# A Helical Minibinder Against Clostridium RnfG

Our target came from RnfG, a predicted NADH:ubiquinone oxidoreductase subunit of Clostridium: MKLRVIAATLLAATLLVGCGSKASGEKLTGKAEGFGGEVTVEVTVDGDKITDVKAVGDSETDGIGSKAIEELPGKIVEANSADVEVVSGATVTSTAIIDAVKSALESK

Our starting point was this 90-residue minibinder: SILKKLSEIITILHVIYGIIMLYKFIKFIKKNKKYVKKKEKKIVKKEKSPEKALKKIDKIEKKGQKKIDKMQAKIILVHIIFFILELLLD

The two are predicted to dock like this:
């Protein structure tokens, strides 16, 4: 019956959507010196693709550095590269995040 | 035959269920991921220890994925029940 094929297709779509909901890949950690302390990143890679970036820093205090921590992970994933522009006014923190991501990617 | 007609009606209901629940599942995944990202931003701002922050983020992501997996399992189970009924009536 044609309708059962449609129902099976809907089941398959549900499986695919659920599969696509997971971030996949190997987690890599990198560190670099920031303005007031060490910046730590966690980079998730699936082959040659950067699928997720998380950045945390324990001494970012002025709100400007925290903007870099919020914005750069998304830009790095979008560009699929650590070679992204620094956040205006947060050059030290931005450079630390970029360097930490490079370090994570080189750690294999 | 009555059994054939019943099987056809059940199959129509099965298709309607699949369409509605696929839409709801996609919406639930989007809402759940937005909620998780909001929680992660709060953890990053609040937690001073990078090691503790990353552990908390991992925990919240696993909880969010568990909710998605639970909803998917329920939808799949109902699909399987529909298929069994359709076969039994055929």
């Amino acid at each position: 019956m044609k309708l059962r094929v449609i129902a099976a297709t809907l089941l398959a779509a549900t499986l695919l959507v659920g599969c696509g909901s997971k971030a996949s890949g190997e987690k890599l950690t990198g560190k670099a010196e920031g303005f007031g302390g060490e910046v730590t990143v966690e980079v998730t890679v699936d082959g040659d693709k950067i699928t997720d970036v998380k950045a945390v820093g324990d001494s970012e205090t002025d709100g400007i550095g925290s903007k870099a921590i919020e914005e750069l992970p998304g830009k790095i994933v979008e560009a699929n590269s650590a070679d992204v522009e620094v956040v205006s006014g947060a050059t030290v923190t931005s450079t630390a995040i970029i360097d930490a991501v490079k370090s994570a990617l080189e750690s294999k | 035959s009555i059994l054939k007609k019943l099987s056809e009606i059940i199959t129509i209901l099965h298709v309607i269920y699949g369409i509605i629940m696929l839409y709801k599942f996609i919406k639930f995944i989007k809402k759940n991921k937005k909620y998780v990202k909001k929680k992660e931003k709060k953890i990053v701002k609040k937690e001073k220890s990078p090691e503790k922050a990353l552990k908390k983020i991992d925990k919240i992501e696993k909880k969010g994925q568990k909710k998605i997996d639970k909803m998917q399992a329920k939808i799949i189970l109902v699909h399987i029940i529909f298929f069994i009924l359709e076969l039994l009536l055929d």

The site had two main parts. One was the target's N-terminal helix, largely nonpolar from L3 to V17, with a charged R4 near its beginning. The other was a sheet surface carrying T40, E42, D52, K54 and V56. The binder laid two helices along the target helix and reached across to the sheet.

Every structure and binding effect here was computed, and none was measured. In each round, a script mutated the best design so far, which we'll call the incumbent. All mutations were in the binder.

## Around the target helix and sheet

In round one, the predicted binding call for K45V was no change. Neither the lysine nor the valine, on the binder's first helix, kept a lasting contact with the target, and the starting design stayed.

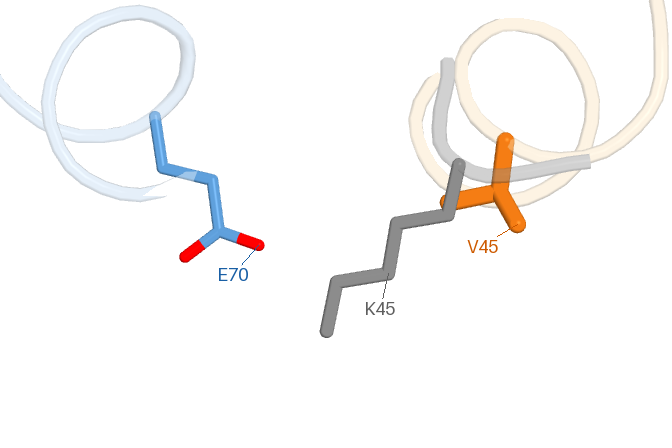
K45V near target E70, with the old side chain gray, the new one orange and the target residue blue. Each close-up shows one of several predicted models, with close polar atoms joined by dashes; the text counts only contacts that most of the models share.

Round two's I12W and I76Y were expected to leave binding as it was. The tryptophan settled against target L3, which isoleucine had only brushed, while the tyrosine on the second helix kept the existing contacts with target L11 and L15. The extra bulk brought no net benefit, and neither mutation was kept.

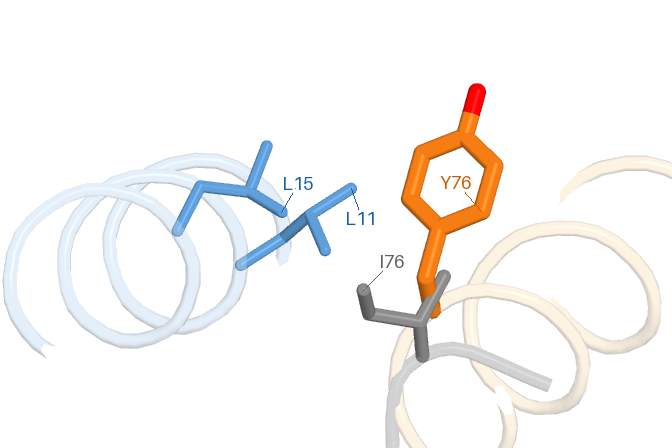
I76Y beside target L11 and L15.

For L54W, in round three, the computed verdict was improved binding. On the second helix, leucine had rested on target V56 alone. Tryptophan spread across target T40, V41, E42, K54 and V56 and hydrogen-bonded to T40. Binder A53 also reached V56, although binder D58 lost its salt bridge to target K27. A broad ring with a hydrogen-bond donor plausibly suited this partly polar sheet. This design became the incumbent.

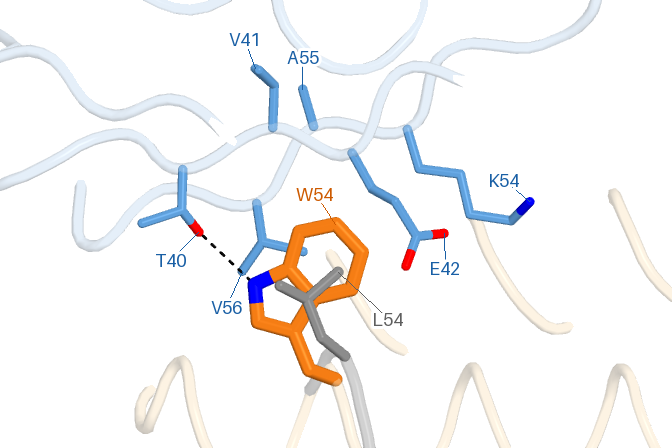
L54W with target T40, V41, E42, K54, A55 and V56.

Round four brought F25Y, E40I, K45R and I57E, and the predicted outcome was a steep decline. Tyrosine kept the phenylalanine's contacts along the target helix, but I40 found no steady partner, and R45 lost the salt bridge that binder K45 by now made with target E70. E57 paired with target K54 yet also sat near the negative target E42, and binder W54 lost its hydrogen bond. Any of these might have contributed, and the set was dropped.

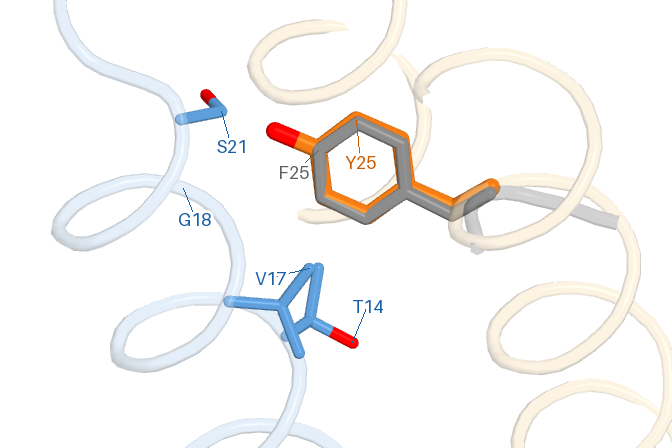
F25Y near target T14, V17, G18 and S21, with the old binder laid onto the new pose.

The modelled call for round five, I19L with F83M, was no change. Position 19 stayed against target L10. Methionine gave up the phenylalanine's packing with target A7 and A8 and merely grazed L11, while binder E86 lost its salt bridge to target R4. The contacts did not explain why those losses were tolerated. The incumbent stayed.

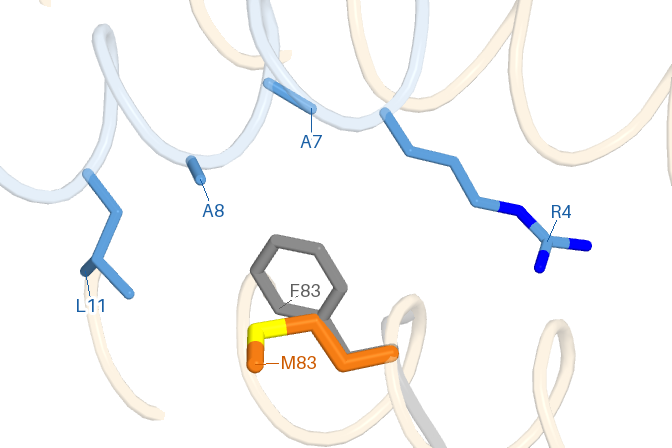
F83M with target R4, A7, A8 and L11.

In round six, I19L alone was expected to leave binding unchanged. Both isomers lay against target L10, which apparently accepted either shape, and the isoleucine remained.

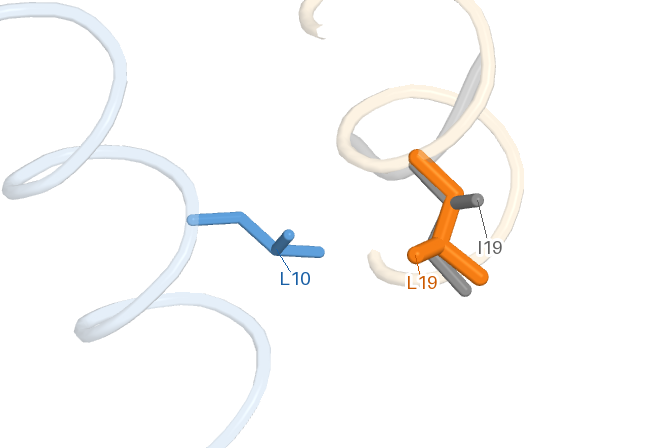
I19L beside target L10.

Round seven tried P50Y, and the predicted verdict was worse binding. Proline, at the start of the second helix, had only skimmed target V56 and D58. Tyrosine leaned on target T40 and V56 and hydrogen-bonded to E38, so contacts alone did not explain the result. Perhaps proline helped set the start of that helix. It stayed in place.

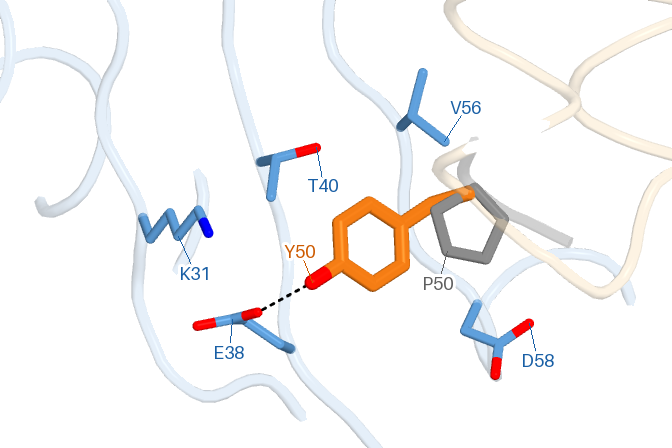
P50Y among target K31, E38, T40, V56 and D58.

## Along the target helix and beyond

Round eight made one mutation, I26L, and the computed outcome was no change. Leucine met target V17 just as isoleucine had, although binder I29 slipped off that valine. The mutation was not retained.

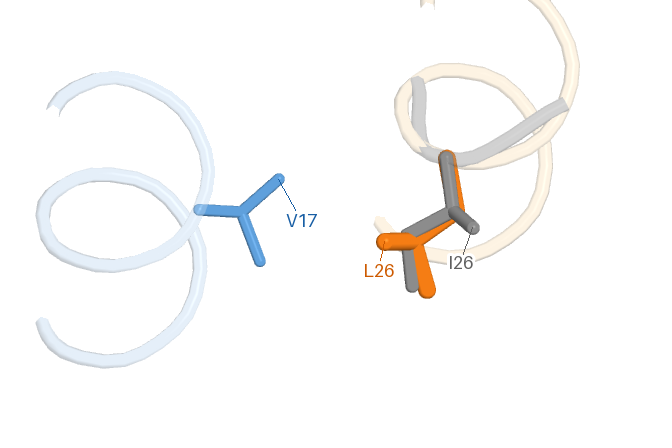
I26L beside target V17.

For H79L, in round nine, the predicted call was a large loss. Histidine, on the second helix, had nestled against target L10 and L11. You might think leucine would suit such neighbours, but the mutant could not be placed reliably on the target, leaving no new contacts to interpret. The ring's shape or polarity may have helped fix the arrangement of the helices. Histidine stayed.

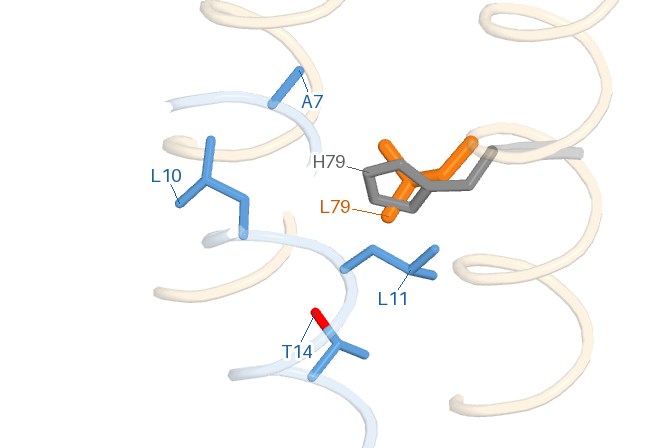
H79L with target A7, L10, L11 and T14.

Round ten combined I12V, I26E, P50L and I68H, which together were expected to weaken binding. Position 12 still hardly reached target L3. L50 lay across target V56, G57 and D58, and H68 hydrogen-bonded to target S21 and the G18 backbone, where isoleucine had simply touched S21. However, binder Q65 and Q72 lost hydrogen bonds, and E26 put a charge against the nonpolar target V17. That mismatch and the missing proline were both suspects, but this round could not separate them. Nothing was carried forward.

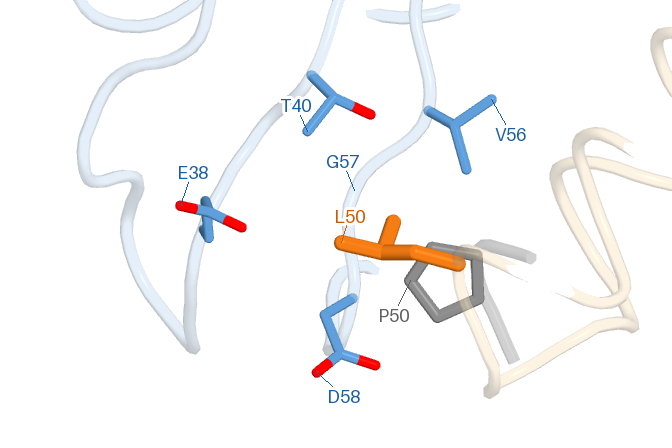
P50L with target E38, T40, V56, G57 and D58.

The modelled verdict on D90E, in round eleven, was steady binding. Either acid at the binder's tail formed a salt bridge with target R4, suggesting that side-chain length mattered little there. The incumbent stood.

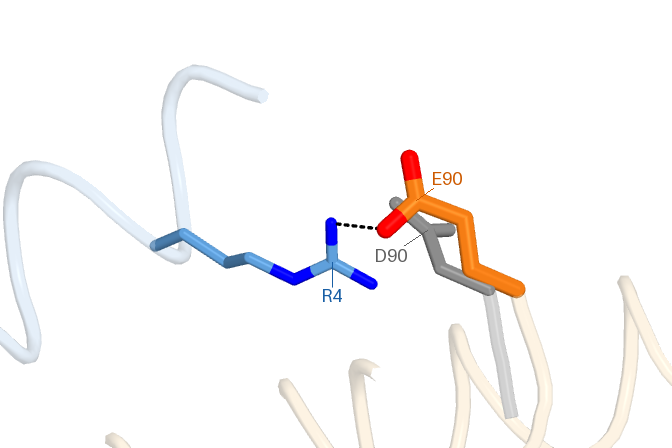
D90E beside target R4.

## The sheet edge and the helix bearing E70

Round twelve introduced V44M and K45V, and the predicted outcome was an improvement. Late in the first helix, V44 had only brushed target A55, V56 and I69, whereas the longer methionine packed against K54 and A55. Position 45 traded its salt bridge with target E70 for contact with S66. Since K45V had been neutral in round one, it was tempting to credit methionine, but that earlier design lacked W54 and the salt bridge. Both mutations entered the incumbent.

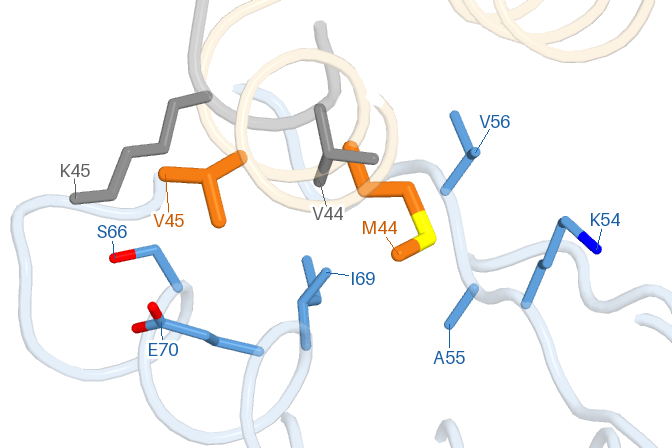
V44M and K45V with target K54, A55, V56, S66, I69 and E70.

In round thirteen, the computed call for I19L with E40R was no change. Position 19 again held target L10. Arginine kept the glutamate's contact with target K54 and added a salt bridge to D52 and a hydrogen bond to the V53 backbone. Meanwhile, binder K37 lost its own bridge to D52, so one pairing may simply have replaced another. Neither mutation was adopted in this round.

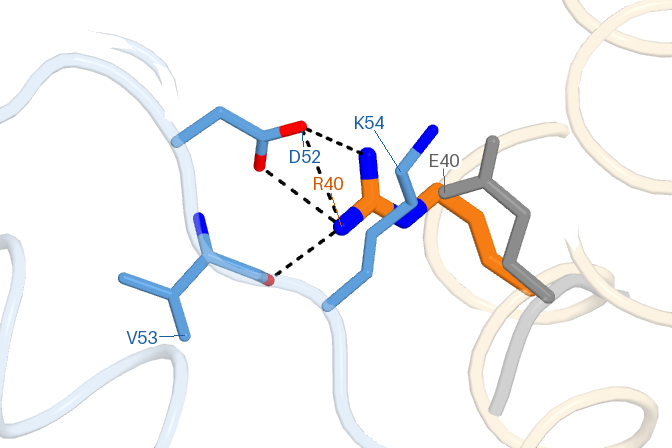
E40R beside target D52, V53 and K54.

Round fourteen's E40K and K48L were expected to weaken binding sharply. Position 40 drew back to a glancing contact with target K54, and the loop leucine only grazed target D58, where lysine had had no regular partner. Binder K37 lost its bridge to target D52 with no replacement, and binder W54 lost its hydrogen bond to target T40. Those uncompensated losses might explain the drop, and the pair was discarded.

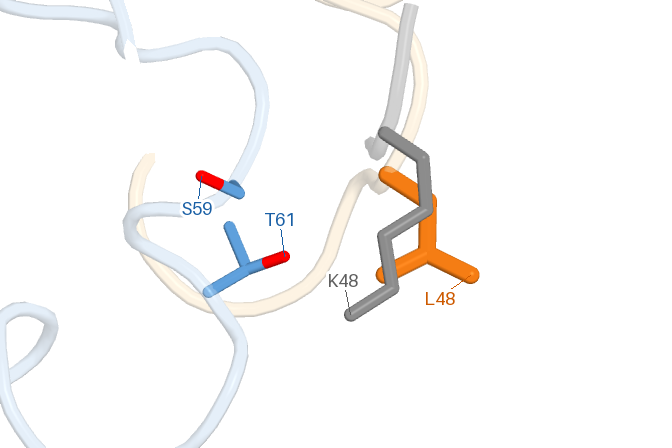
K48L near target S59 and T61.

## The target's N-terminus and the sheet side together

For S7A, L22V, K41M and H79F, in round fifteen, the predicted verdict was worse binding. Alanine lost the serine's hydrogen bond to target R4, and position 22 shifted from target A13 to L10. M41 pressed on target E70, which lysine had scarcely reached. F79 preserved the contacts with target L10 and L11 but lacked histidine's polarity. That echoed round nine, though no single mutation could be blamed, and the incumbent stayed.

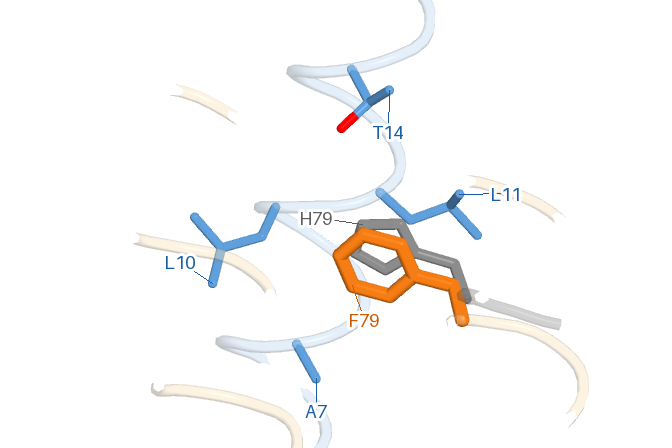
H79F with target A7, L10, L11 and T14.

Round sixteen made V45P and F83K, and the computed outcome was a large decline. Position 45 let go of target S66, position 83 left target A7 and A8, and binder K33 came away from target S21. Proline could have distorted the first helix, while lysine was probably a poor match for an alanine patch. Both were rejected.

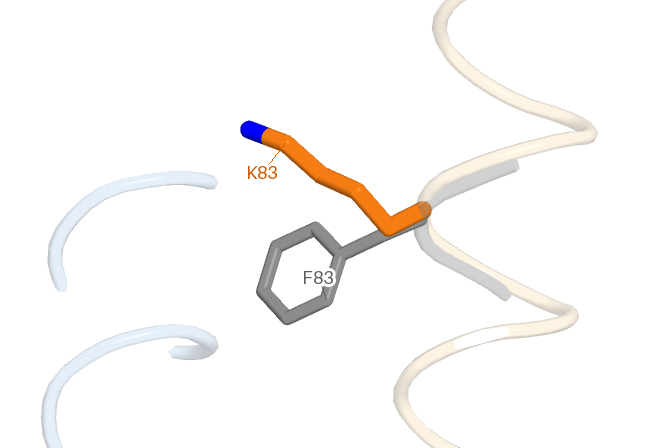
F83K with the old binder laid onto the new pose and no target residue close enough to draw.

In round seventeen, the predicted call for S7Q, E40R, M71F and E86D was a gain. R40 again took over the salt bridge to target D52 from binder K37, and stayed against target K54 despite their like charges. D86 kept the bridge to target R4, with packing in place of a backbone hydrogen bond. Q7 only brushed R4, losing the serine's hydrogen bond, and position 71 had no lasting target contact before or after. Binder K41 and E61 gained packing on target E70 and K54, respectively. The contacts singled out no cause, and all four mutations were kept.

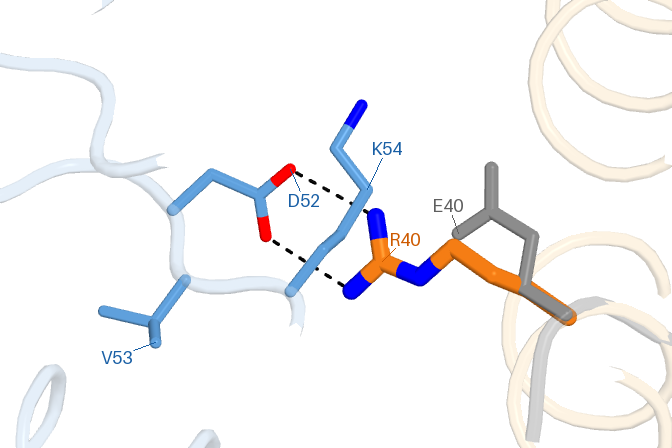
E40R with target D52, V53 and K54.

## The whole interface

That last incumbent was the best overall, carrying S7Q, E40R, V44M, K45V, L54W, M71F and E86D. It was predicted to bind far better than the start, with a confidently modelled interface.

Its sequence was: SILKKLQEIITILHVIYGIIMLYKFIKFIKKNKKYVKKKRKKIMVKEKSPEKAWKKIDKIEKKGQKKIDKFQAKIILVHIIFFILDLLLD

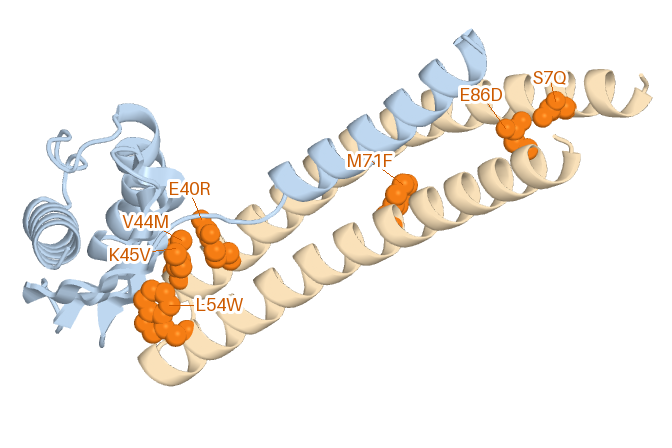
The final complex, with the target pale blue, the binder pale orange and side chains that differ from the start as orange spheres.

So what did this target want? Along its N-terminal helix, the predictions favored keeping a largely nonpolar binder face, with isoleucine or leucine at 19 and 26, and histidine at 79. Binder F83 covered the target's alanines, though methionine was tolerated, and an acid at 86 paired with target R4.

On the sheet, the clearest preference was tryptophan at binder position 54, the only mutation shown to improve predicted binding by itself. Methionine at 44 with valine at 45 was favored as a pair, the valine ending up against target E70. Arginine at 40, facing target D52, was favored only as part of a group.

The predictions argued against leucine at binder position 79 and tyrosine in place of P50. Less certainly, because these came with other mutations, they discouraged charges against the target's nonpolar helix, proline at 45, and changes that cost binder W54 its hydrogen bond to target T40.